# Binding the strand edge and groove of an SRPBCC domain

The surface covered by this binder has an exposed β-strand edge and, beside it, a groove lined with aliphatic and aromatic side chains and a few charges. It belongs to an SRPBCC domain-containing protein from Didymodactylos carnosus. The binder, a 65-residue minibinder, pairs its first strand with that edge and lays its first helix along the groove.

Target sequence: MSSVIAETRITIGASIEKVWEIILDTANYHKWNPFVIRVETEDDVTQEGAKMKLYVKWANGKEDSSDEIVTDTKPPHVDSAGYKRAHWSYRFDGYLHYFGLVRATRYQWLEQQSDGTTNYHTRE

Starting binder sequence: MKVTISRDKPVNIEALEVVEQILDAVGLKGKMGQPFTEEDFEELKKKVEKFNEEHNGDLKIELTD

All structures and effects on binding described here are computed rather than measured. Each trial mutates the current lead, meaning the best design so far, and its mutations are carried forward only if they improve on that lead.

## The helix in the groove

Trial 1 changes binder Leu16 to Ile. The leucine sits among target Ile12, Ile22, Ile23 and Tyr120. The predicted outcome for binding is no real change, so leucine stays. Isoleucine trades target Ile12 and Ile23 for Val19, suggesting that this hydrophobic patch accepts either aliphatic shape.

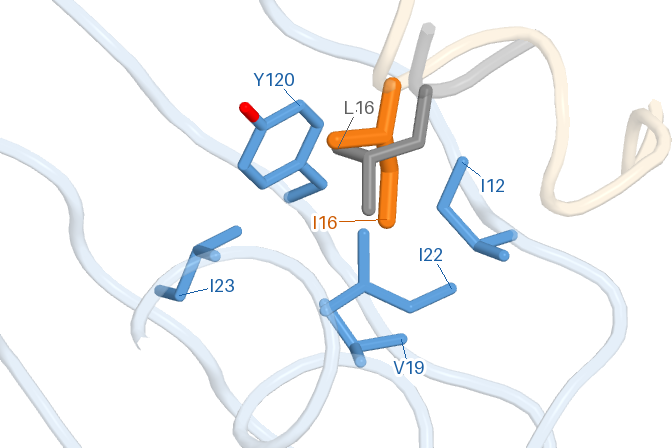
Leu16 to Ile, with the old side chain gray, the new one orange, and target Ile12, Val19, Ile22, Ile23 and Tyr120 blue. The close-ups each come from a single predicted structure, whose polar contacts are dashed; some don't hold up in repeat predictions, and the text doesn't count them.

Trial 2 combines Leu16 to Tyr, in the same patch, with Met32 to Asn. The methionine lies against target Val56, Trp58 and Asp64 through Ser66. Binding after these mutations is predicted to be greatly reduced. The binder cannot be placed reliably, so its new contacts are unknown. Tyrosine may crowd the patch, or asparagine may give up useful hydrophobic surface.

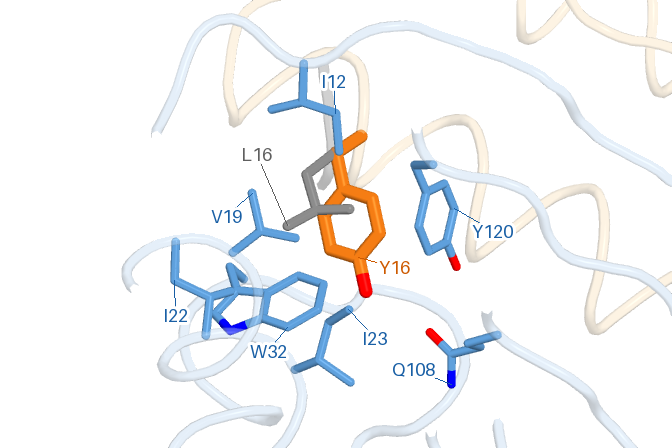
Leu16 to Tyr, with target residues including Ile12, Ile22, Ile23 and Tyr120.

Trial 3 changes Leu23 to Met and Leu28 to Phe. The first leucine touches target Ala6, Arg106 and Thr122, and the second Val56 and Trp58. The computed result reads as a gain in affinity, and this becomes the current lead. Met23 additionally reaches target Glu7 and Arg123, while Phe28 adds target Phe35, Leu54 and Asp64 through Ser66. Better filling of the groove is the likely reason, though either mutation could be responsible.

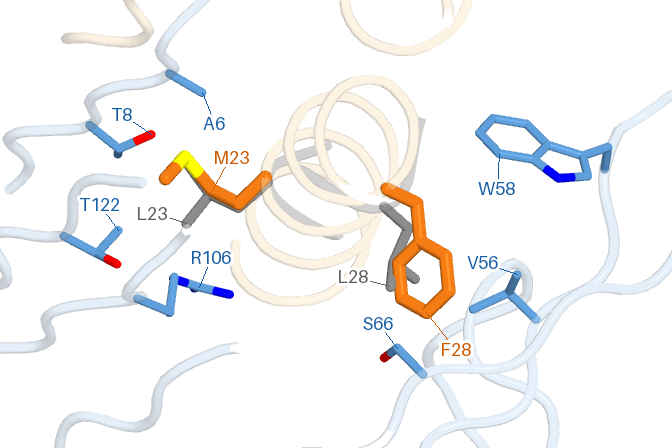
Leu23 to Met and Leu28 to Phe, with target residues including Ala6, Val56, Trp58 and Arg106.

Trial 4 pairs Pro10 to Asn with Asp24 to Tyr. The loop proline rests on target Thr11. The aspartate hydrogen-bonds to target Asn33, touches Phe35 and Val36, and forms a salt bridge with Arg106. Together the mutations decrease predicted affinity. Asn10 only grazes the target, and Tyr24 reaches target Tyr29 and Leu54 but loses the polar interactions. That loss may explain the decline, as may a looser loop.

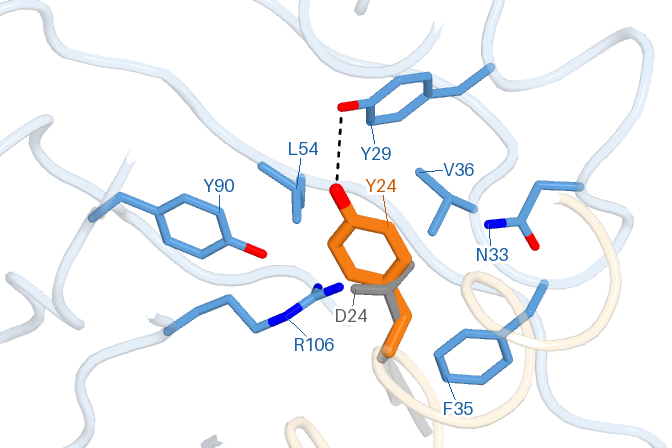
Asp24 to Tyr, with target residues including Tyr29, Asn33, Leu54 and Arg106.

## The paired strand and the helix flanks

Trial 5 changes Met1 to Phe, where the binder's backbone hydrogen-bonds to target Ser3 and Ile5. Given this mutation, the model expects diminished binding. The ring lies against target Val4, but the bond to Ser3 disappears, so the bulkier residue may fray the end of the strand pairing.

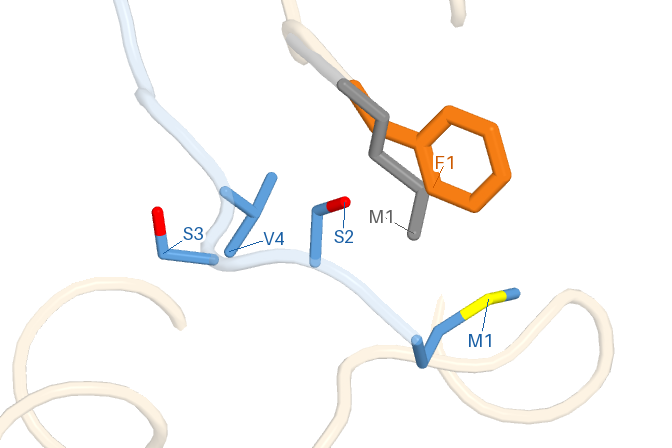
Met1 to Phe, beside the target's Met1, Ser2, Ser3 and Val4.

Trial 6 combines Asn12 to Pro with Ala25 to Tyr. The asparagine brushes target Ile12, and the alanine touches target Phe35. With both mutations in place, predicted affinity rises, and both join the current lead. Pro12 still makes little contact, whereas Tyr25 spans target Phe35 and Trp58. Aromatic packing is a plausible reason, but proline may also help by stiffening the loop before the helix.

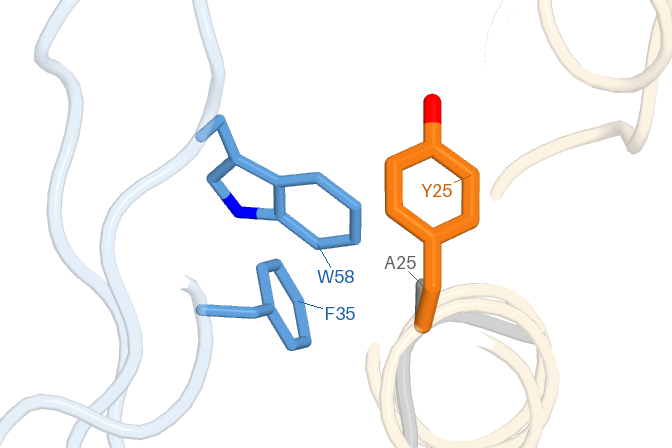
Ala25 to Tyr, with target Phe35 and Trp58.

Trial 7 shortens binder Ile13 to Val. The isoleucine meets target Ile12, Ala14, Lys18 and Ile22. The modelled outcome is essentially no change, and the current lead stands. Valine keeps only target Ile12 and Ala14, which suggests that the longer reach contributes little.

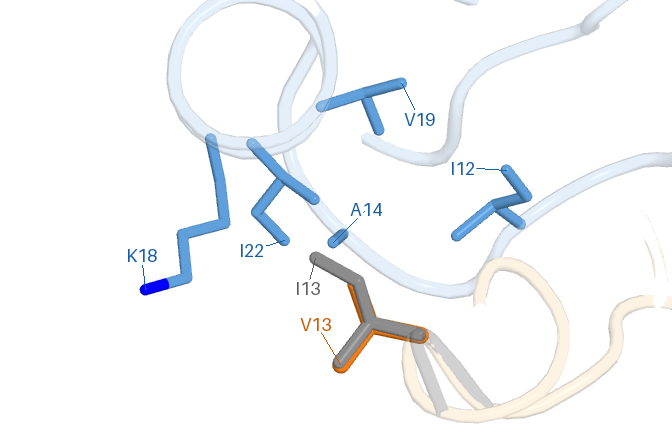
Ile13 to Val, with target Ile12, Ala14, Lys18, Val19 and Ile22.

Trial 8 changes Val3 to Trp and Pro10 to Ser. The valine's backbone pairs with target Ile5 and Glu7, while the proline touches target Thr11. Binding afterward, as computed, is sharply reduced. Trp3 contacts target Ala6 and loses the bond to Ile5, while Ser10 still touches target Thr11. Tryptophan may fit the paired strand poorly, although serine could share the blame.

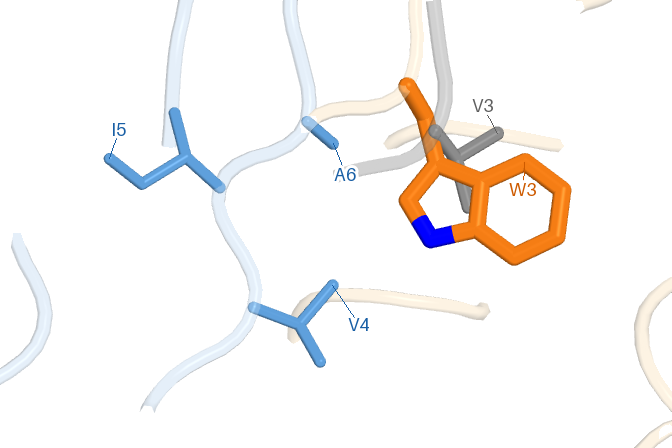
Val3 to Trp, with target Val4, Ile5 and Ala6.

## Around the helix's C-terminal end

Trial 9 combines Lys29 to Arg with Glu43 to Ile. The lysine leans on target Trp58, and the glutamate, on the binder's second helix, scarcely reaches target Ala59. The prediction reads as no real difference, and neither is kept. The new residues make the same contacts, probably because either long basic chain can lie against the ring and position 43 is peripheral.

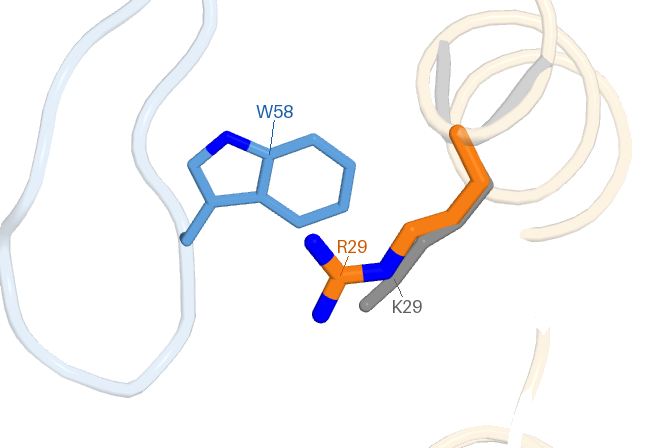
Lys29 to Arg, beside target Trp58.

Trial 10 changes Phe36 to Tyr in the loop after the first helix, where the ring covers target Val4. This mutation decreases the binder's modelled affinity. Tyrosine still covers that valine, although binder Val26 loses touch with target Ile5. The hydroxyl may be awkward to accommodate, but the contacts offer no clear explanation.

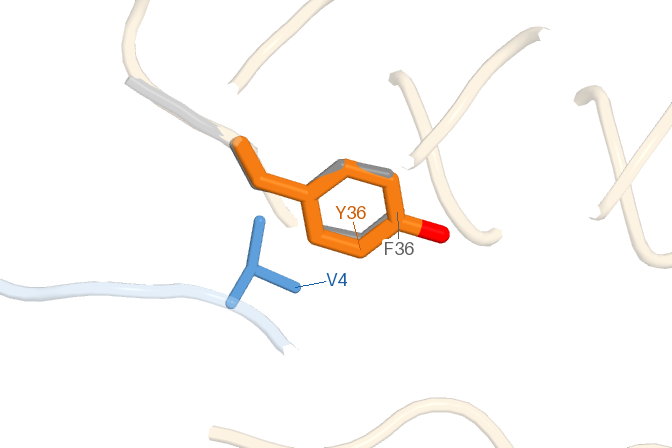
Phe36 to Tyr, beside target Val4.

Trial 11 changes Lys31 to Met. The lysine forms salt bridges with target Glu68 and Glu124 and lies against Phe92 and Ala104. Given methionine, the model expects improved binding, and the mutation enters the current lead. Met31 gives up the salt bridges, keeps the nonpolar contacts and adds target Ser66. Burying a charge means stripping away its water, a cost those salt bridges may not have repaid.

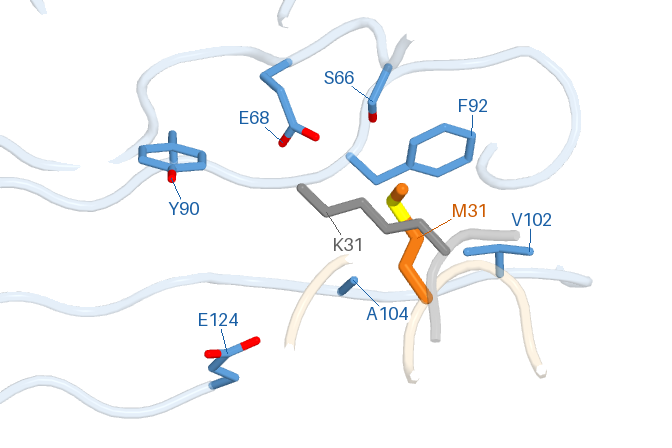
Lys31 to Met, with target residues including Ser66, Glu68, Phe92, Ala104 and Glu124.

## The strand, its loop and the middle of the groove

Trial 12 pairs Val3 to Trp with Gln21 to Leu. The valine pairs with the target strand, while the glutamine hydrogen-bonds to the backbone of target Trp32 and touches Asn33 and Pro34. With these mutations in the binder, predicted affinity falls steeply. Leu21 loses the hydrogen bond and sits on target Pro34 and Phe35. Trp3 again meets target Ala6, this time with its backbone bonds intact. Its presence in both steep losses makes its bulk suspect, though it is never tested alone.

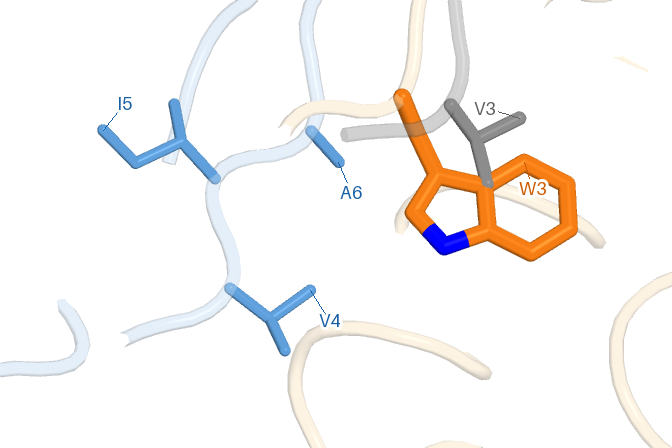
Val3 to Trp, alongside target Val4, Ile5 and Ala6.

Trial 13 changes Arg7 to Asp in the binder's loop, where the arginine only skims target Arg9 and Ile10. The predicted outcome is an improvement, and the current lead takes Asp7. It nestles against target Ile10 and hydrogen-bonds to the backbone of Thr11. A short polar side chain seems to fit here, and removing a positive charge near target Arg9 may also help.

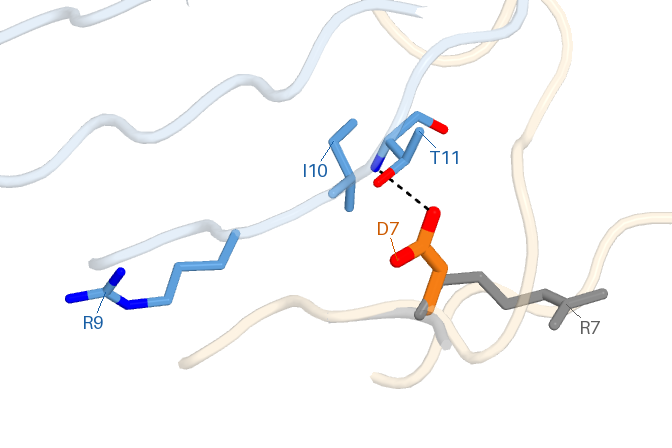
Arg7 to Asp, with target Arg9, Ile10 and Thr11.

Trial 14 changes Glu20 to Ile and Asp24 to Phe. Both acids form salt bridges with target Arg106. The glutamate also touches target Trp32 and hydrogen-bonds to Tyr120, while the aspartate bonds to target Asn33. Binding after these mutations is predicted to be reduced. Ile20 retains only target Trp32, and Phe24 lies among target Tyr29, Phe35, Val36, Leu54 and Arg106. Depriving that arginine of its acidic partners probably outweighs the added packing.

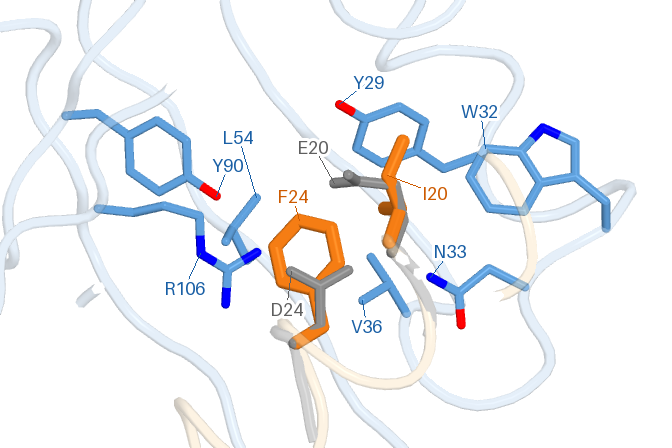
Glu20 to Ile and Asp24 to Phe, with target residues including Tyr29, Trp32, Asn33 and Arg106.

Trial 15 combines Pro12 to Ala with Tyr25 to Leu. The proline lightly touches target Ile12, and the tyrosine spans target Phe35 and Trp58. The computed result points to a large loss in affinity. The binder settles in a different orientation, with Ala12 making only glancing contacts and Leu25 just reaching target Ala59. The ring, the proline or both may help position the helix.

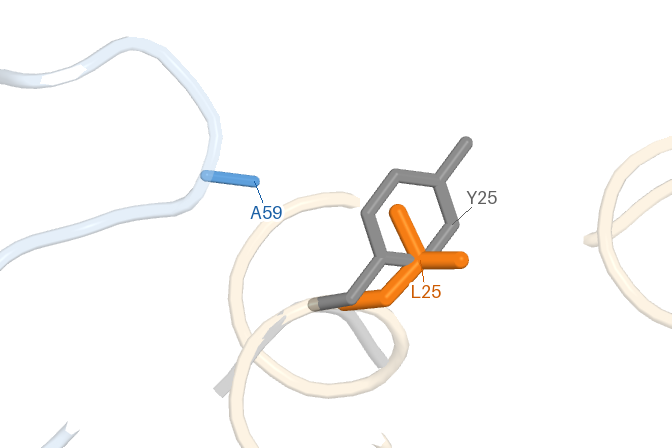
Tyr25 to Leu near target Ala59, with the old binder superimposed on the new pose.

Trial 16 changes Ile13 to Arg and Glu20 to Trp. The isoleucine touches target Ile12, Ala14, Val19 and Ile22, and the glutamate engages target Trp32, Arg106 and Tyr120. The pair lowers expected affinity. Trp20 loses the salt bridge but still bonds to target Tyr120 and adds Ile23, Tyr29, Trp88 and Gln108. Arg13 leaves the hydrophobic patch and lies near target Lys18. Charge repulsion, tryptophan's bulk or both could be responsible.

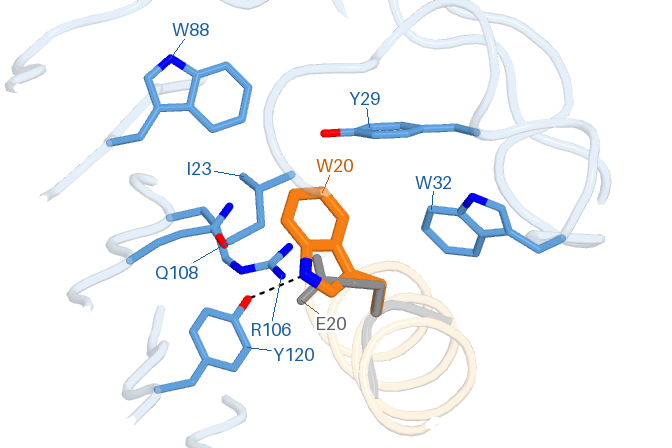
Glu20 to Trp, with target residues including Tyr29, Trp32, Trp88, Arg106 and Tyr120.

Trial 17 pairs Glu20 to Ile with Gln21 to Glu. The original glutamate bonds to target Arg106 and Tyr120, and the glutamine to the backbone of target Trp32. Given these mutations, the model expects roughly unaltered binding, so neither is kept. Those bonds vanish, leaving Ile20 on target Trp32 and Glu21 on target Asn33 and Pro34. Comparison with trial 14 suggests that binder Asp24 is the more important acid, unless the new glutamate compensates.

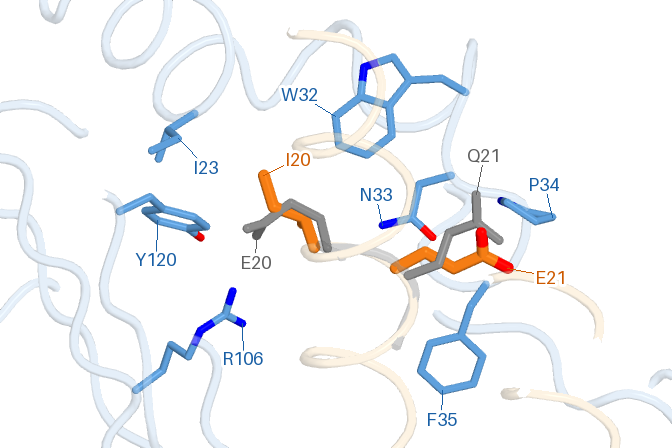
Glu20 to Ile and Gln21 to Glu, with target residues including Trp32, Asn33, Pro34 and Arg106.

Trial 18 changes Asp7 to Asn and Gln21 to Asp. The old residues hydrogen-bond to the target backbone at Thr11 and Trp32, respectively. With both replaced, predicted affinity holds, and the current lead stays. Asn7 preserves the aspartate's contacts, while Asp21 touches only target Pro34. Position 7 therefore seems to depend more on shape and hydrogen bonding than on negative charge.

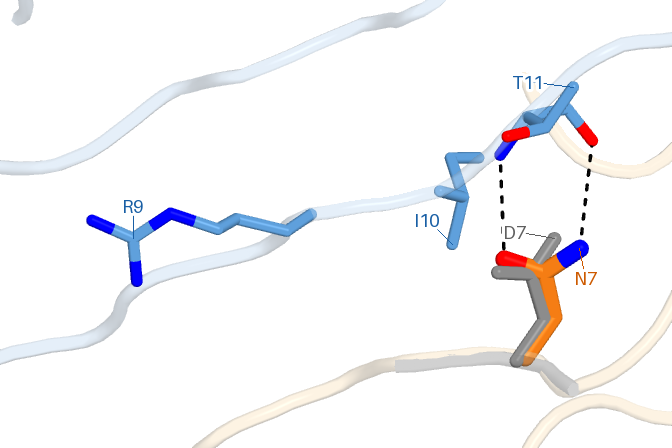
Asp7 to Asn, with target Arg9, Ile10 and Thr11.

Trial 19 changes binder Ile5 to Ser. The isoleucine pairs through its backbone with target Glu7 and Arg9 and rests on Thr8. The predicted outcome for binding is a decline. Serine loses target Glu7 and Thr8, gaining contact with Ile10 and a bond to Thr11, and neighboring binder residues also shift along the edge. The branched hydrophobic side chain probably helps keep the strands aligned.

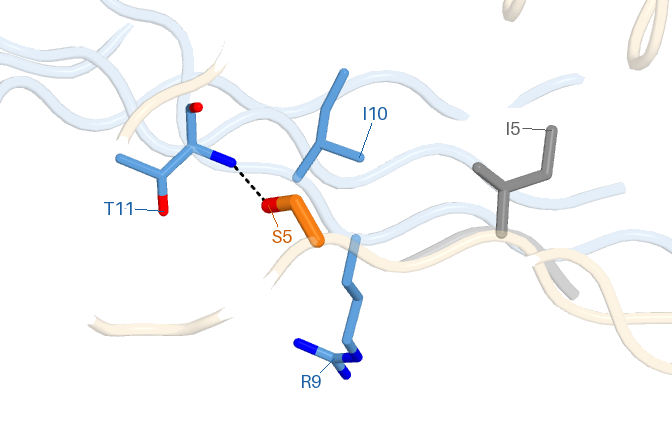
Ile5 to Ser near target Arg9, Ile10 and Thr11, with the old binder superimposed on the new pose.

## The whole interface

The best design overall comes from trial 13 and is predicted to bind far better than the start. It carries Arg7 to Asp, Asn12 to Pro, Leu23 to Met, Ala25 to Tyr, Leu28 to Phe and Lys31 to Met.

Final binder sequence: MKVTISDDKPVPIEALEVVEQIMDYVGFKGMMGQPFTEEDFEELKKKVEKFNEEHNGDLKIELTD

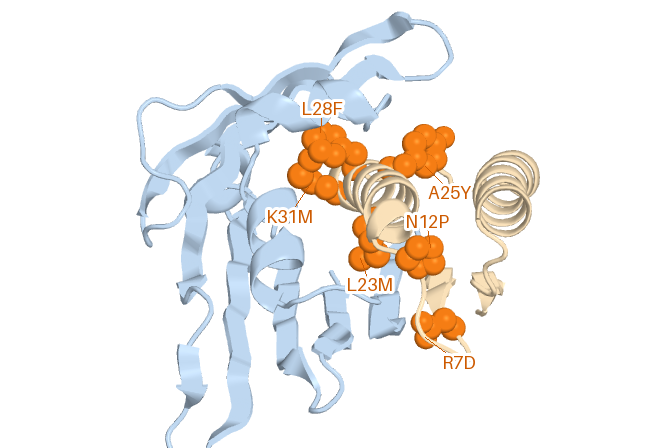
The final complex, with the target pale blue, the binder pale orange, and side chains that differ from the start as orange spheres.

Along the target's strand edge, the predictions favor backbone pairing supported by binder Met1 and the β-branched Val3 and Ile5, followed by a short hydrogen-bonding side chain at position 7. In the groove, they favor aliphatic residues at binder positions 13 and 16, an uncharged methionine at 31, and an acid at 24 facing target Arg106. Binder Met23 with Phe28, and Pro12 with Tyr25, are favored as pairs, each placing a ring against target Phe35 and Trp58. Binder positions 20, 21, 29 and 43 appear to allow some variation.

The predictions disfavor phenylalanine at binder position 1, serine at 5 and tyrosine at 36. Less certainly, because the mutations come in pairs, they argue against large rings at 3, 16 and 24, arginine at 13, and giving up the ring at 25. Overall, they favor filling the groove's hydrophobic space while keeping the strands aligned and an acidic partner beside target Arg106.